# Editing a minibinder against a cyanobacterial protein

The target is a putative restriction endonuclease domain-containing protein from Cyanophyceae.

Target sequence: MNCRINFHSYSLTLLSWIVKRDAGVYIGINLTTGKDRSRTPDLCVVIQAQWAKVKADKTRAVVLRDVPLLVVEIVSPSSKKIDYQTKEQEYKTVGIPEYWIVDFQQSKTTIMILKEGEYEQREFFGSERIVSLTFPALILTPQQILTV

Starting binder: QGGEYVNITIEIDEEKGLAIVTIELKGKDGVEIIRLIYDLDKKEVVGVEDADGVYDHLPMSKVQKLSPEAQREFYKQIFETDKKIEEAVRKRQ

A model of the two together, with the target as the first chain:
Amino acid sequence: MNCRINFHSYSLTLLSWIVKRDAGVYIGINLTTGKDRSRTPDLCVVIQAQWAKVKADKTRAVVLRDVPLLVVEIVSPSSKKIDYQTKEQEYKTVGIPEYWIVDFQQSKTTIMILKEGEYEQREFFGSERIVSLTFPALILTPQQILTV
Amino acid sequence: QGGEYVNITIEIDEEKGLAIVTIELKGKDGVEIIRLIYDLDKKEVVGVEDADGVYDHLPMSKVQKLSPEAQREFYKQIFETDKKIEEAVRKRQ
Repeated sequence: MNCRINFHSYSLTLLSWIVKRDAGVYIGINLTTGKDRSRTPDLCVVIQAQWAKVKADKTRAVVLRDVPLLVVEIVSPSSKKIDYQTKEQEYKTVGIPEYWIVDFQQSKTTIMILKEGEYEQREFFGSERIVSLTFPALILTPQQILTV
Repeated sequence: QGGEYVNITIEIDEEKGLAIVTIELKGKDGVEIIRLIYDLDKKEVVGVEDADGVYDHLPMSKVQKLSPEAQREFYKQIFETDKKIEEAVRKRQ
């Protein structure tokens, strides 16, 4: 399933960001092993300076330790509800301010905005305009995500 | 007193070729003042600091502690400030 979310956002001079796919995001420590845990979301939006630090460290896997501005997860046919509930708790705990779940089969985008340690969620369907915290001027609908 | 707010101001020092940006963030826990220095000739941020220290980039954790409404205001004002910097860079060329 190809999902193209065009965050055609050029870097702001004061706050340059970049869209990354296949980048790891730190989500805390495995309490059993003492080792760092990470997730690789389908897409994240990060500050370019934060990414430059990760890219400069060529000795380690690509894992962002700073909090990204936005994380996107795409529901696949094999996805399980418990896996997304677990990811929601992990992303909330590390403080990701905006988290999207894109469901192609339902033509639904769920957007979770972090407020006082909890996600407030809003669902958008079909031709409804998605309202984003990070991209207030974004003109995008769930239907358009599915057709790109 | 009052709710959360964001106020971003900019001063252009044409002689030194610098834009000095002051970012005031009022959250539930008080006021944060972040100063950001942009070099108009190098076209890059060259300094970011507040009372807690010096940073390589804007400490977004401080913005992210604000309510969603205040965060939206931050994004609006940083975009407006960015436009002023782009204009200042253009005038130096």

All structures and binding changes here come from a computer model's assessment of each variant's interface, not from measurement.

## 1. D56F

What does D56F, in a binder loop, do to predicted binding?

Result: It is predicted to be very damaging. Binder D56 forms a salt bridge with target K53, whereas the F56 variant has no reliable placement on the target. A bulky, uncharged ring may be a poor neighbor for that lysine.

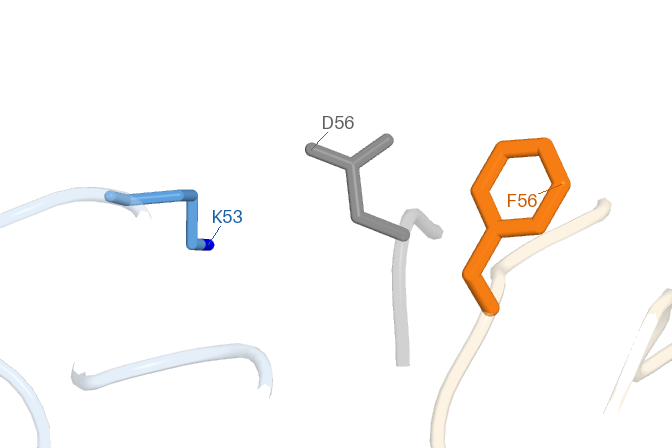
D56F beside target K53, with the old side chain gray, the new one orange and the target's residues blue. In every panel, a dashed line is a polar contact in that particular model; the description keeps to bonds found in a majority of the models.

## 2. T81F

How does T81F, in the binder's second helix, compare with the starting design?

Result: The edit is predicted to be tolerated, with little change, and is not kept. Binder T81 rests against target L14, while F81 makes no consistent contact. The threonine's contribution therefore seems small.

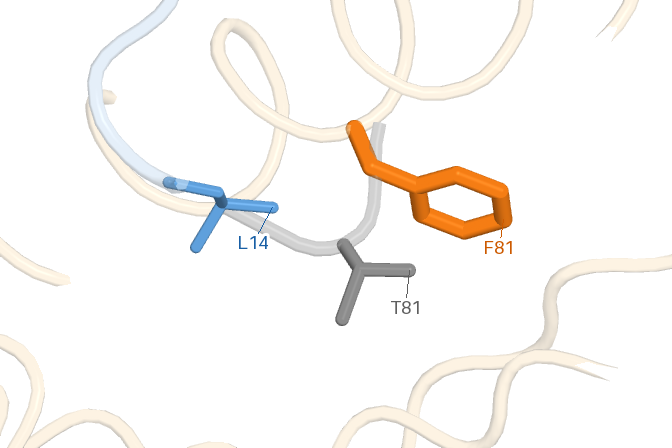
T81F beside target L14.

## 3. D56L

What if the binder loop takes a leucine, through D56L?

Result: This variant comes out far behind in the prediction. Leucine cannot form the salt bridge to target K53, and the model finds no convincing complex. Both hydrophobic replacements fare badly, suggesting that this spot prefers a polar or charged residue.

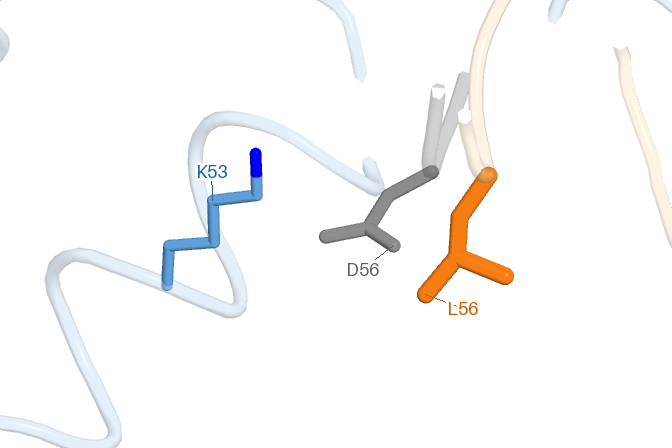
D56L, overlaid on the earlier design's pose, near target K53.

## 4. Y75W

How does Y75W, an aromatic exchange in the binder's second helix, fare?

Result: It is predicted to be damaging. Binder Y75 lies against target T134, but with tryptophan the docking becomes uncertain. The larger ring or the missing hydroxyl could be responsible.

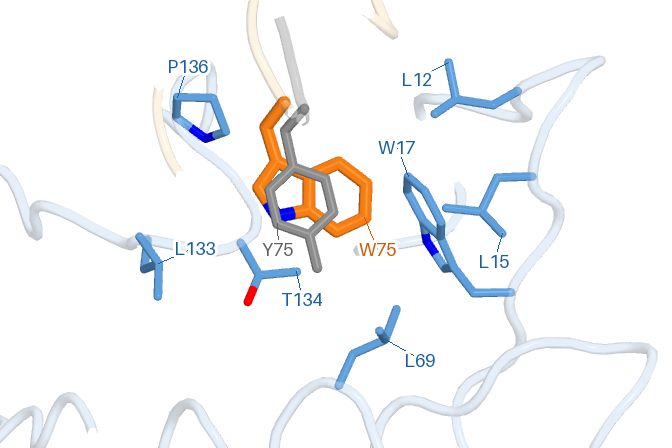
Y75W among target residues including L15, L69, T134 and P136.

## 5. Q64F

What follows from Q64F in the binder's first helix?

Result: The variant comes out ahead in the prediction and becomes the best design so far. Binder Q64 touches only target P97, while F64 also reaches V67, P68 and L69. These target residues form a nonpolar patch, which an aromatic ring probably covers better than a polar amide does.

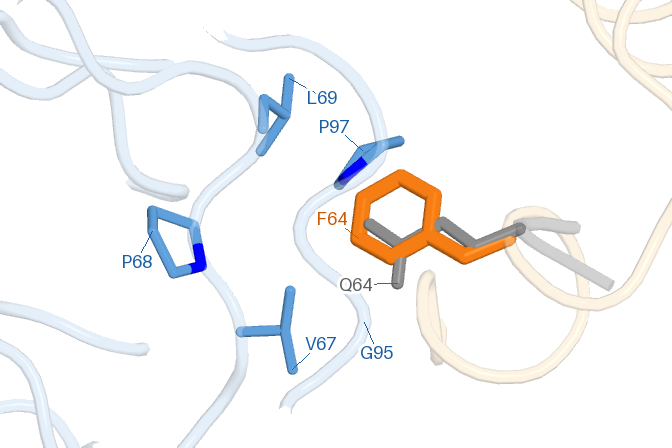
Q64F with target V67, P68, L69, G95 and P97.

## 6. L36F/F64W/I85L

What happens when L36F/F64W/I85L alters the binder's third strand and both helices?

Result: The combination is predicted to be advantageous, and all three edits carry forward in the best design so far. Binder F36 keeps the leucine's contact with target L14. Binder W64 covers target V67, L69 and P97 but leaves P68, and binder L85 meets target T13 as well as L14.

Elsewhere, binder V21 and D82 gain packing against target L14, and binder R72 against target L133. Binder D56 and E69 lose their salt bridges to target K53 and K115, respectively, and D82 loses its hydrogen bond to the side chain of target T13. Fuller burial of L14 may outweigh these polar losses, though no single edit can take the credit.

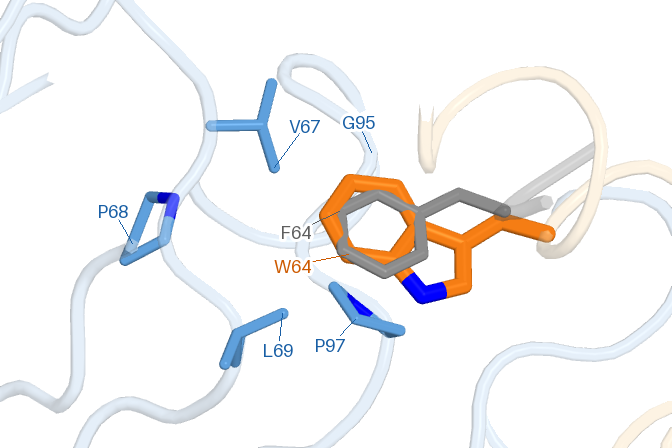
F64W with target V67, P68, L69, G95 and P97.

## 7. I78W

How does this design respond to I78W in its second helix?

Result: A large setback is predicted. Binder I78 is among the side chains surrounding target L14, and with tryptophan there the binder cannot be placed with confidence. The space around L14 is probably too tight for a double ring at this position.

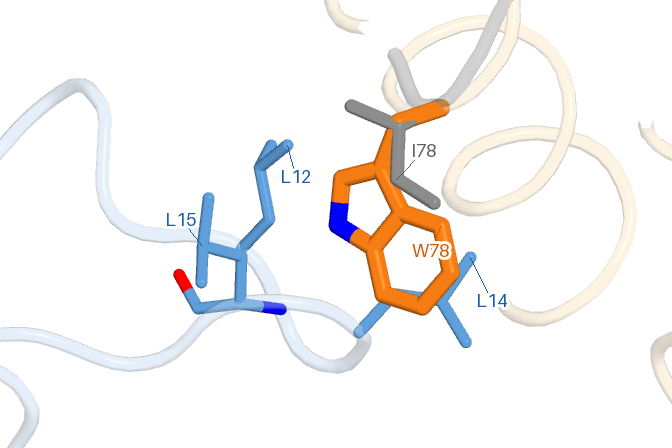
I78W, overlaid on the earlier design's pose, with target L12, L14 and L15.

## 8. F36L/M60L/D82E

Where does F36L/M60L/D82E, spanning the binder's third strand and both helices, place?

Result: It comes out behind the best design so far in the prediction. Binder L36 still touches target L14, and binder L60 meets target L15, I47 and L69 as methionine does. Binder E82 retains the aspartate's packing and its hydrogen bonds to the backbone of target T13 and L14, and also bonds to that of L12.

Nearby, binder Y38, H57 and F79 lose target T13, A49 and L12, respectively, while binder V45, Y75 and F79 gain target L14, L15 and Y10. The longer glutamate might shift the target loop, but the contacts do not clearly explain the decline or single out an edit.

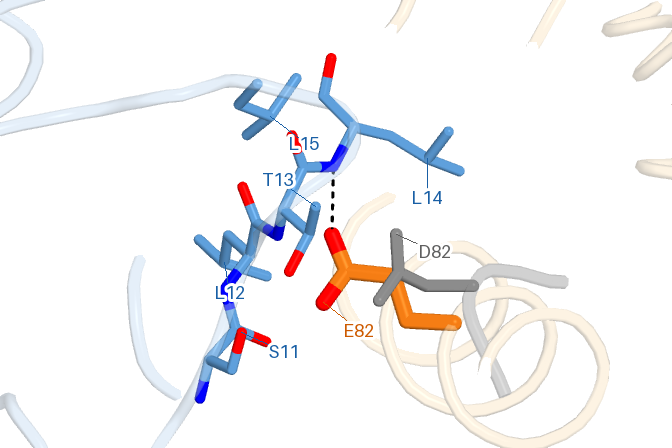
D82E alongside target S11 through L15.

## 9. K28Q

What is the effect of K28Q, which removes a positive charge from a binder loop?

Result: The prediction is essentially level, and the edit is not adopted. Binder K28 forms a salt bridge with target E116, while Q28 finds no lasting partner. That bridge may be worth little, as is common for charge pairs exposed to water.

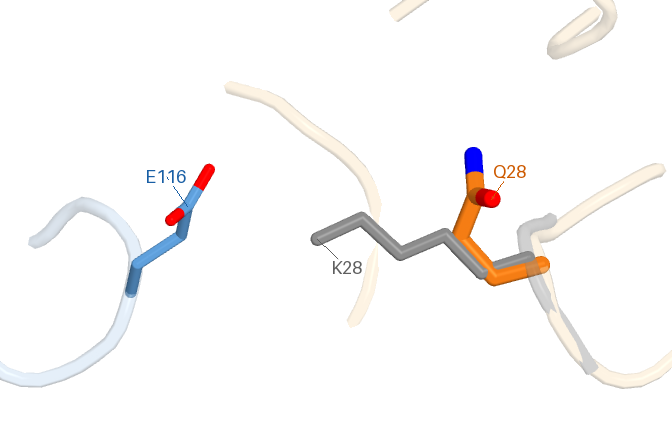
K28Q near target E116.

## 10. K28S

What about a shorter side chain in the same loop, with K28S?

Result: This too is predicted to be tolerated, leaving the best design so far unchanged. Serine gives up the bridge to target E116 without any regular contact in its place, strengthening the inference that the pairing is dispensable.

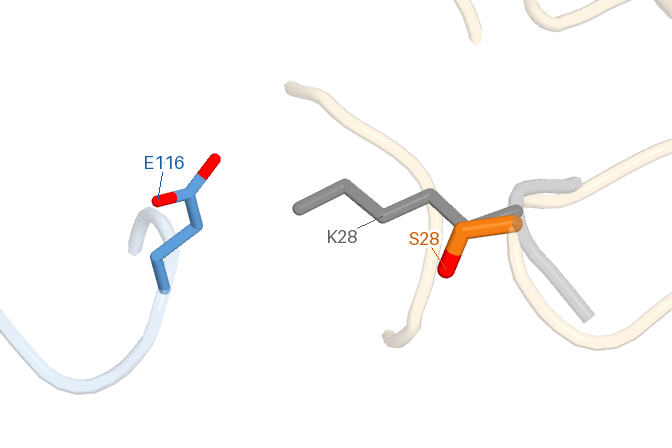
K28S near target E116.

## 11. F36I/D56E/W64A

How does F36I/D56E/W64A, in the binder's third strand, a loop and the first helix, turn out?

Result: It is predicted to be severely damaging, and no dependable complex emerges. Before the edits, binder F36 touches target L14, binder D56 only grazes target A49 and K53, and binder W64 covers target V67, L69 and P97. Uncovering that patch is a plausible cause, but the other edits may contribute.

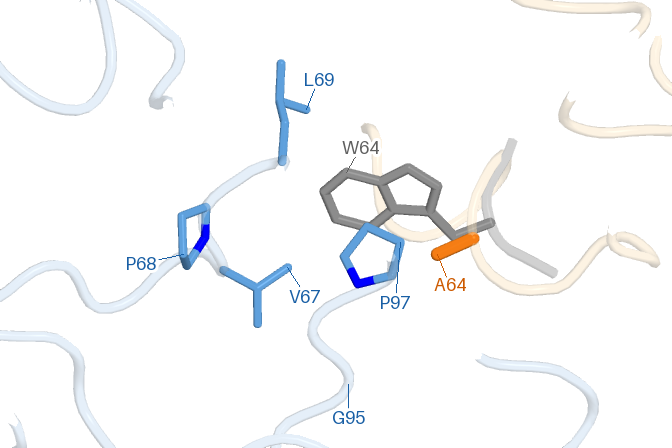
W64A with target V67, P68, L69, G95 and P97.

## 12. K28R/Q71A/L85F

What comes of K28R/Q71A/L85F, in a binder loop and the second helix?

Result: The variant falls far behind in the prediction, with its placement unresolved. Arginine keeps the charge that pairs with target E116, and binder position 28 has tolerated other edits, so suspicion falls on the helix. Q71A shortens a side chain that meets target L133, while L85F may crowd target T13 and L14. Their effects cannot be separated.

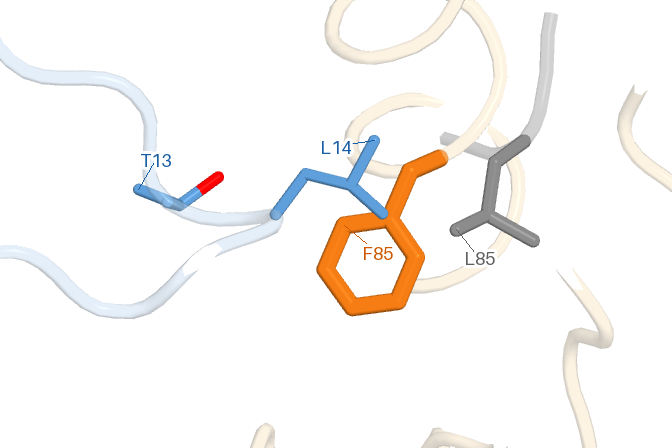
L85F beside target T13 and L14.

## 13. W64A/P68E/T81A

How do the binder's helices take W64A/P68E/T81A?

Result: Heavy damage is predicted, and the new contacts are too uncertain to read. In the best design so far, binder W64 covers the patch around target V67, binder P68 sits against target I113 and K115, and binder T81 touches target L14. Since T81F gives up its contact at little cost, the first two edits are likelier causes, though neither is isolated.

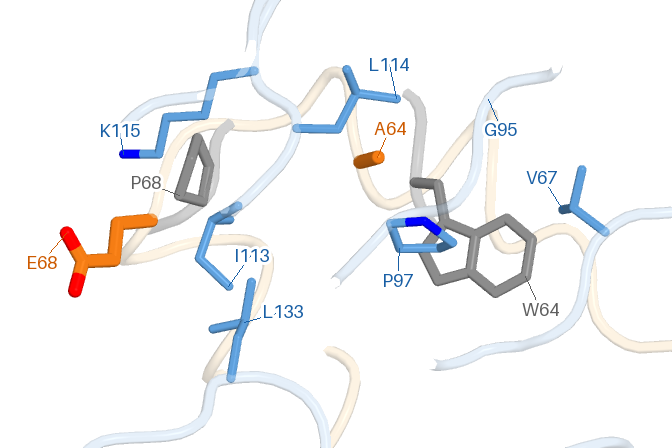
W64A/P68E with target residues including V67, P97, I113 and K115.

## 14. Y75W

What does Y75W do in the second helix now that the binder carries F36, W64 and L85?

Result: It comes out far behind in the prediction. Binder Y75 contacts target L133, T134 and P136; W75 trades L133 for target L15 and L69. Binder F79 gains target P136, but binder D82 stops packing against target L14. The larger ring may disturb the neighboring fit, so reaching more residues need not improve predicted binding.

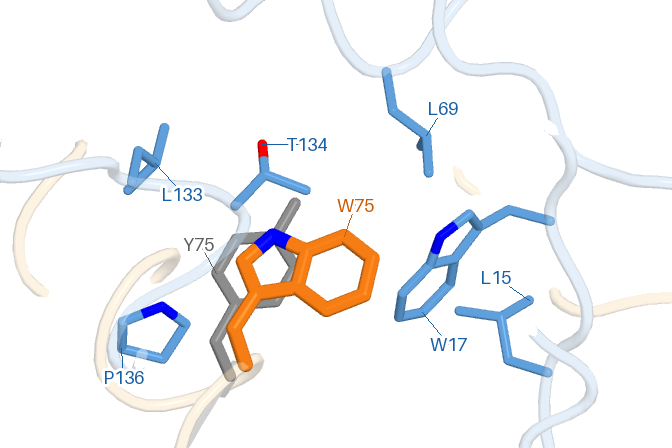
Y75W with target L15, W17, L69, L133, T134 and P136.

## 15. K28Y/H57L/Y75S

What is predicted for K28Y/H57L/Y75S, in two binder loops and the second helix?

Result: The set is predicted to be strongly damaging and yields no trustworthy docking. It replaces binder K28, paired with target E116; binder H57, against target I47, A49 and Q50; and binder Y75, against target L133, T134 and P136. Losing the ring at 57 or 75 could leave a gap, but the blame cannot be assigned.

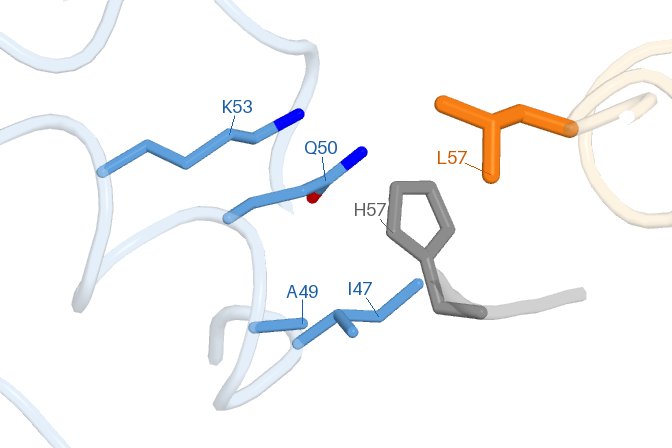
H57L, overlaid on the earlier design's pose, with target I47, A49, Q50 and K53.

## 16. P68A

How does P68A, in the binder's second helix, fare on its own?

Result: The prediction puts it far behind. Binder P68 nestles against target I113 and K115, whereas the alanine variant settles into no clear binding arrangement. Proline may supply both a compact packing surface and a backbone constraint, which would also fit the outcome of the variant containing P68E.

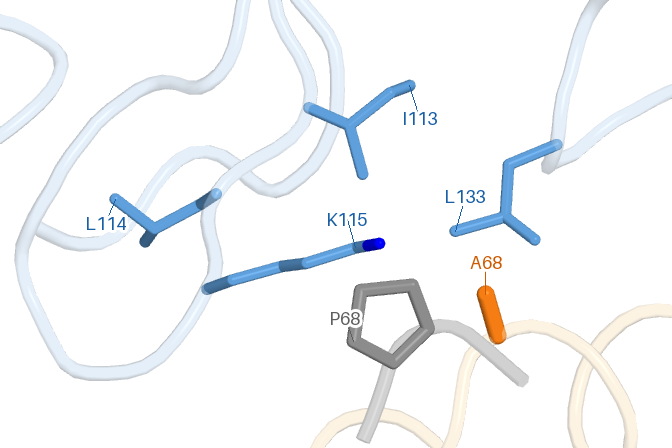
P68A with target I113, L114, K115 and L133.

## The final design and what the target wants

The overall best is variant 6, which differs from the start by L36F/Q64W/I85L. It comes out far ahead of the start in the prediction, with a confidently modelled interface.

Final binder: QGGEYVNITIEIDEEKGLAIVTIELKGKDGVEIIRFIYDLDKKEVVGVEDADGVYDHLPMSKVWKLSPEAQREFYKQIFETDKKLEEAVRKRQ

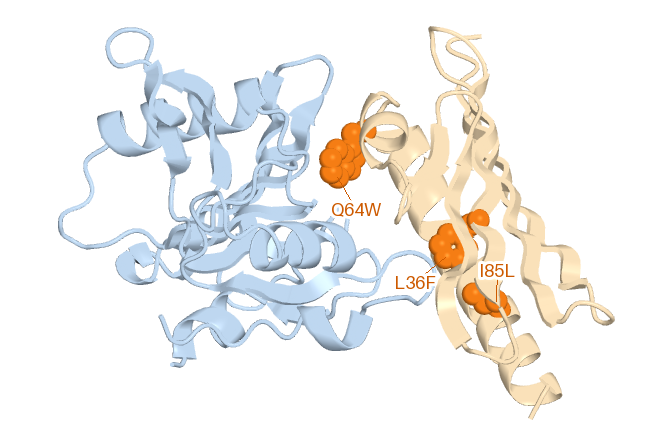
The final complex, with the target pale blue, the binder pale orange and the side chains of L36F/Q64W/I85L as orange spheres.

The predictions favor a close, largely nonpolar fit around target L14, supplied by binder V21, F36, I78 and L85, with binder D82 hydrogen bonding to the backbone of target T13 and L14. They also favor an aromatic side chain at binder position 64, over target V67, L69 and P97; Q64F is the only gain traced to a single edit.

The favored design keeps proline at binder position 68, against target I113 and K115, and tyrosine at 75, against target L133, T134 and P136. Binder H57 and M60 add packing around target I47, though neither is tested alone.

The predictions argue against tryptophan at binder positions 75 and 78, replacing binder P68, and hydrophobic residues at 56, at least in the starting design. The salt bridge from binder K28 and the contact from binder T81 each appear optional.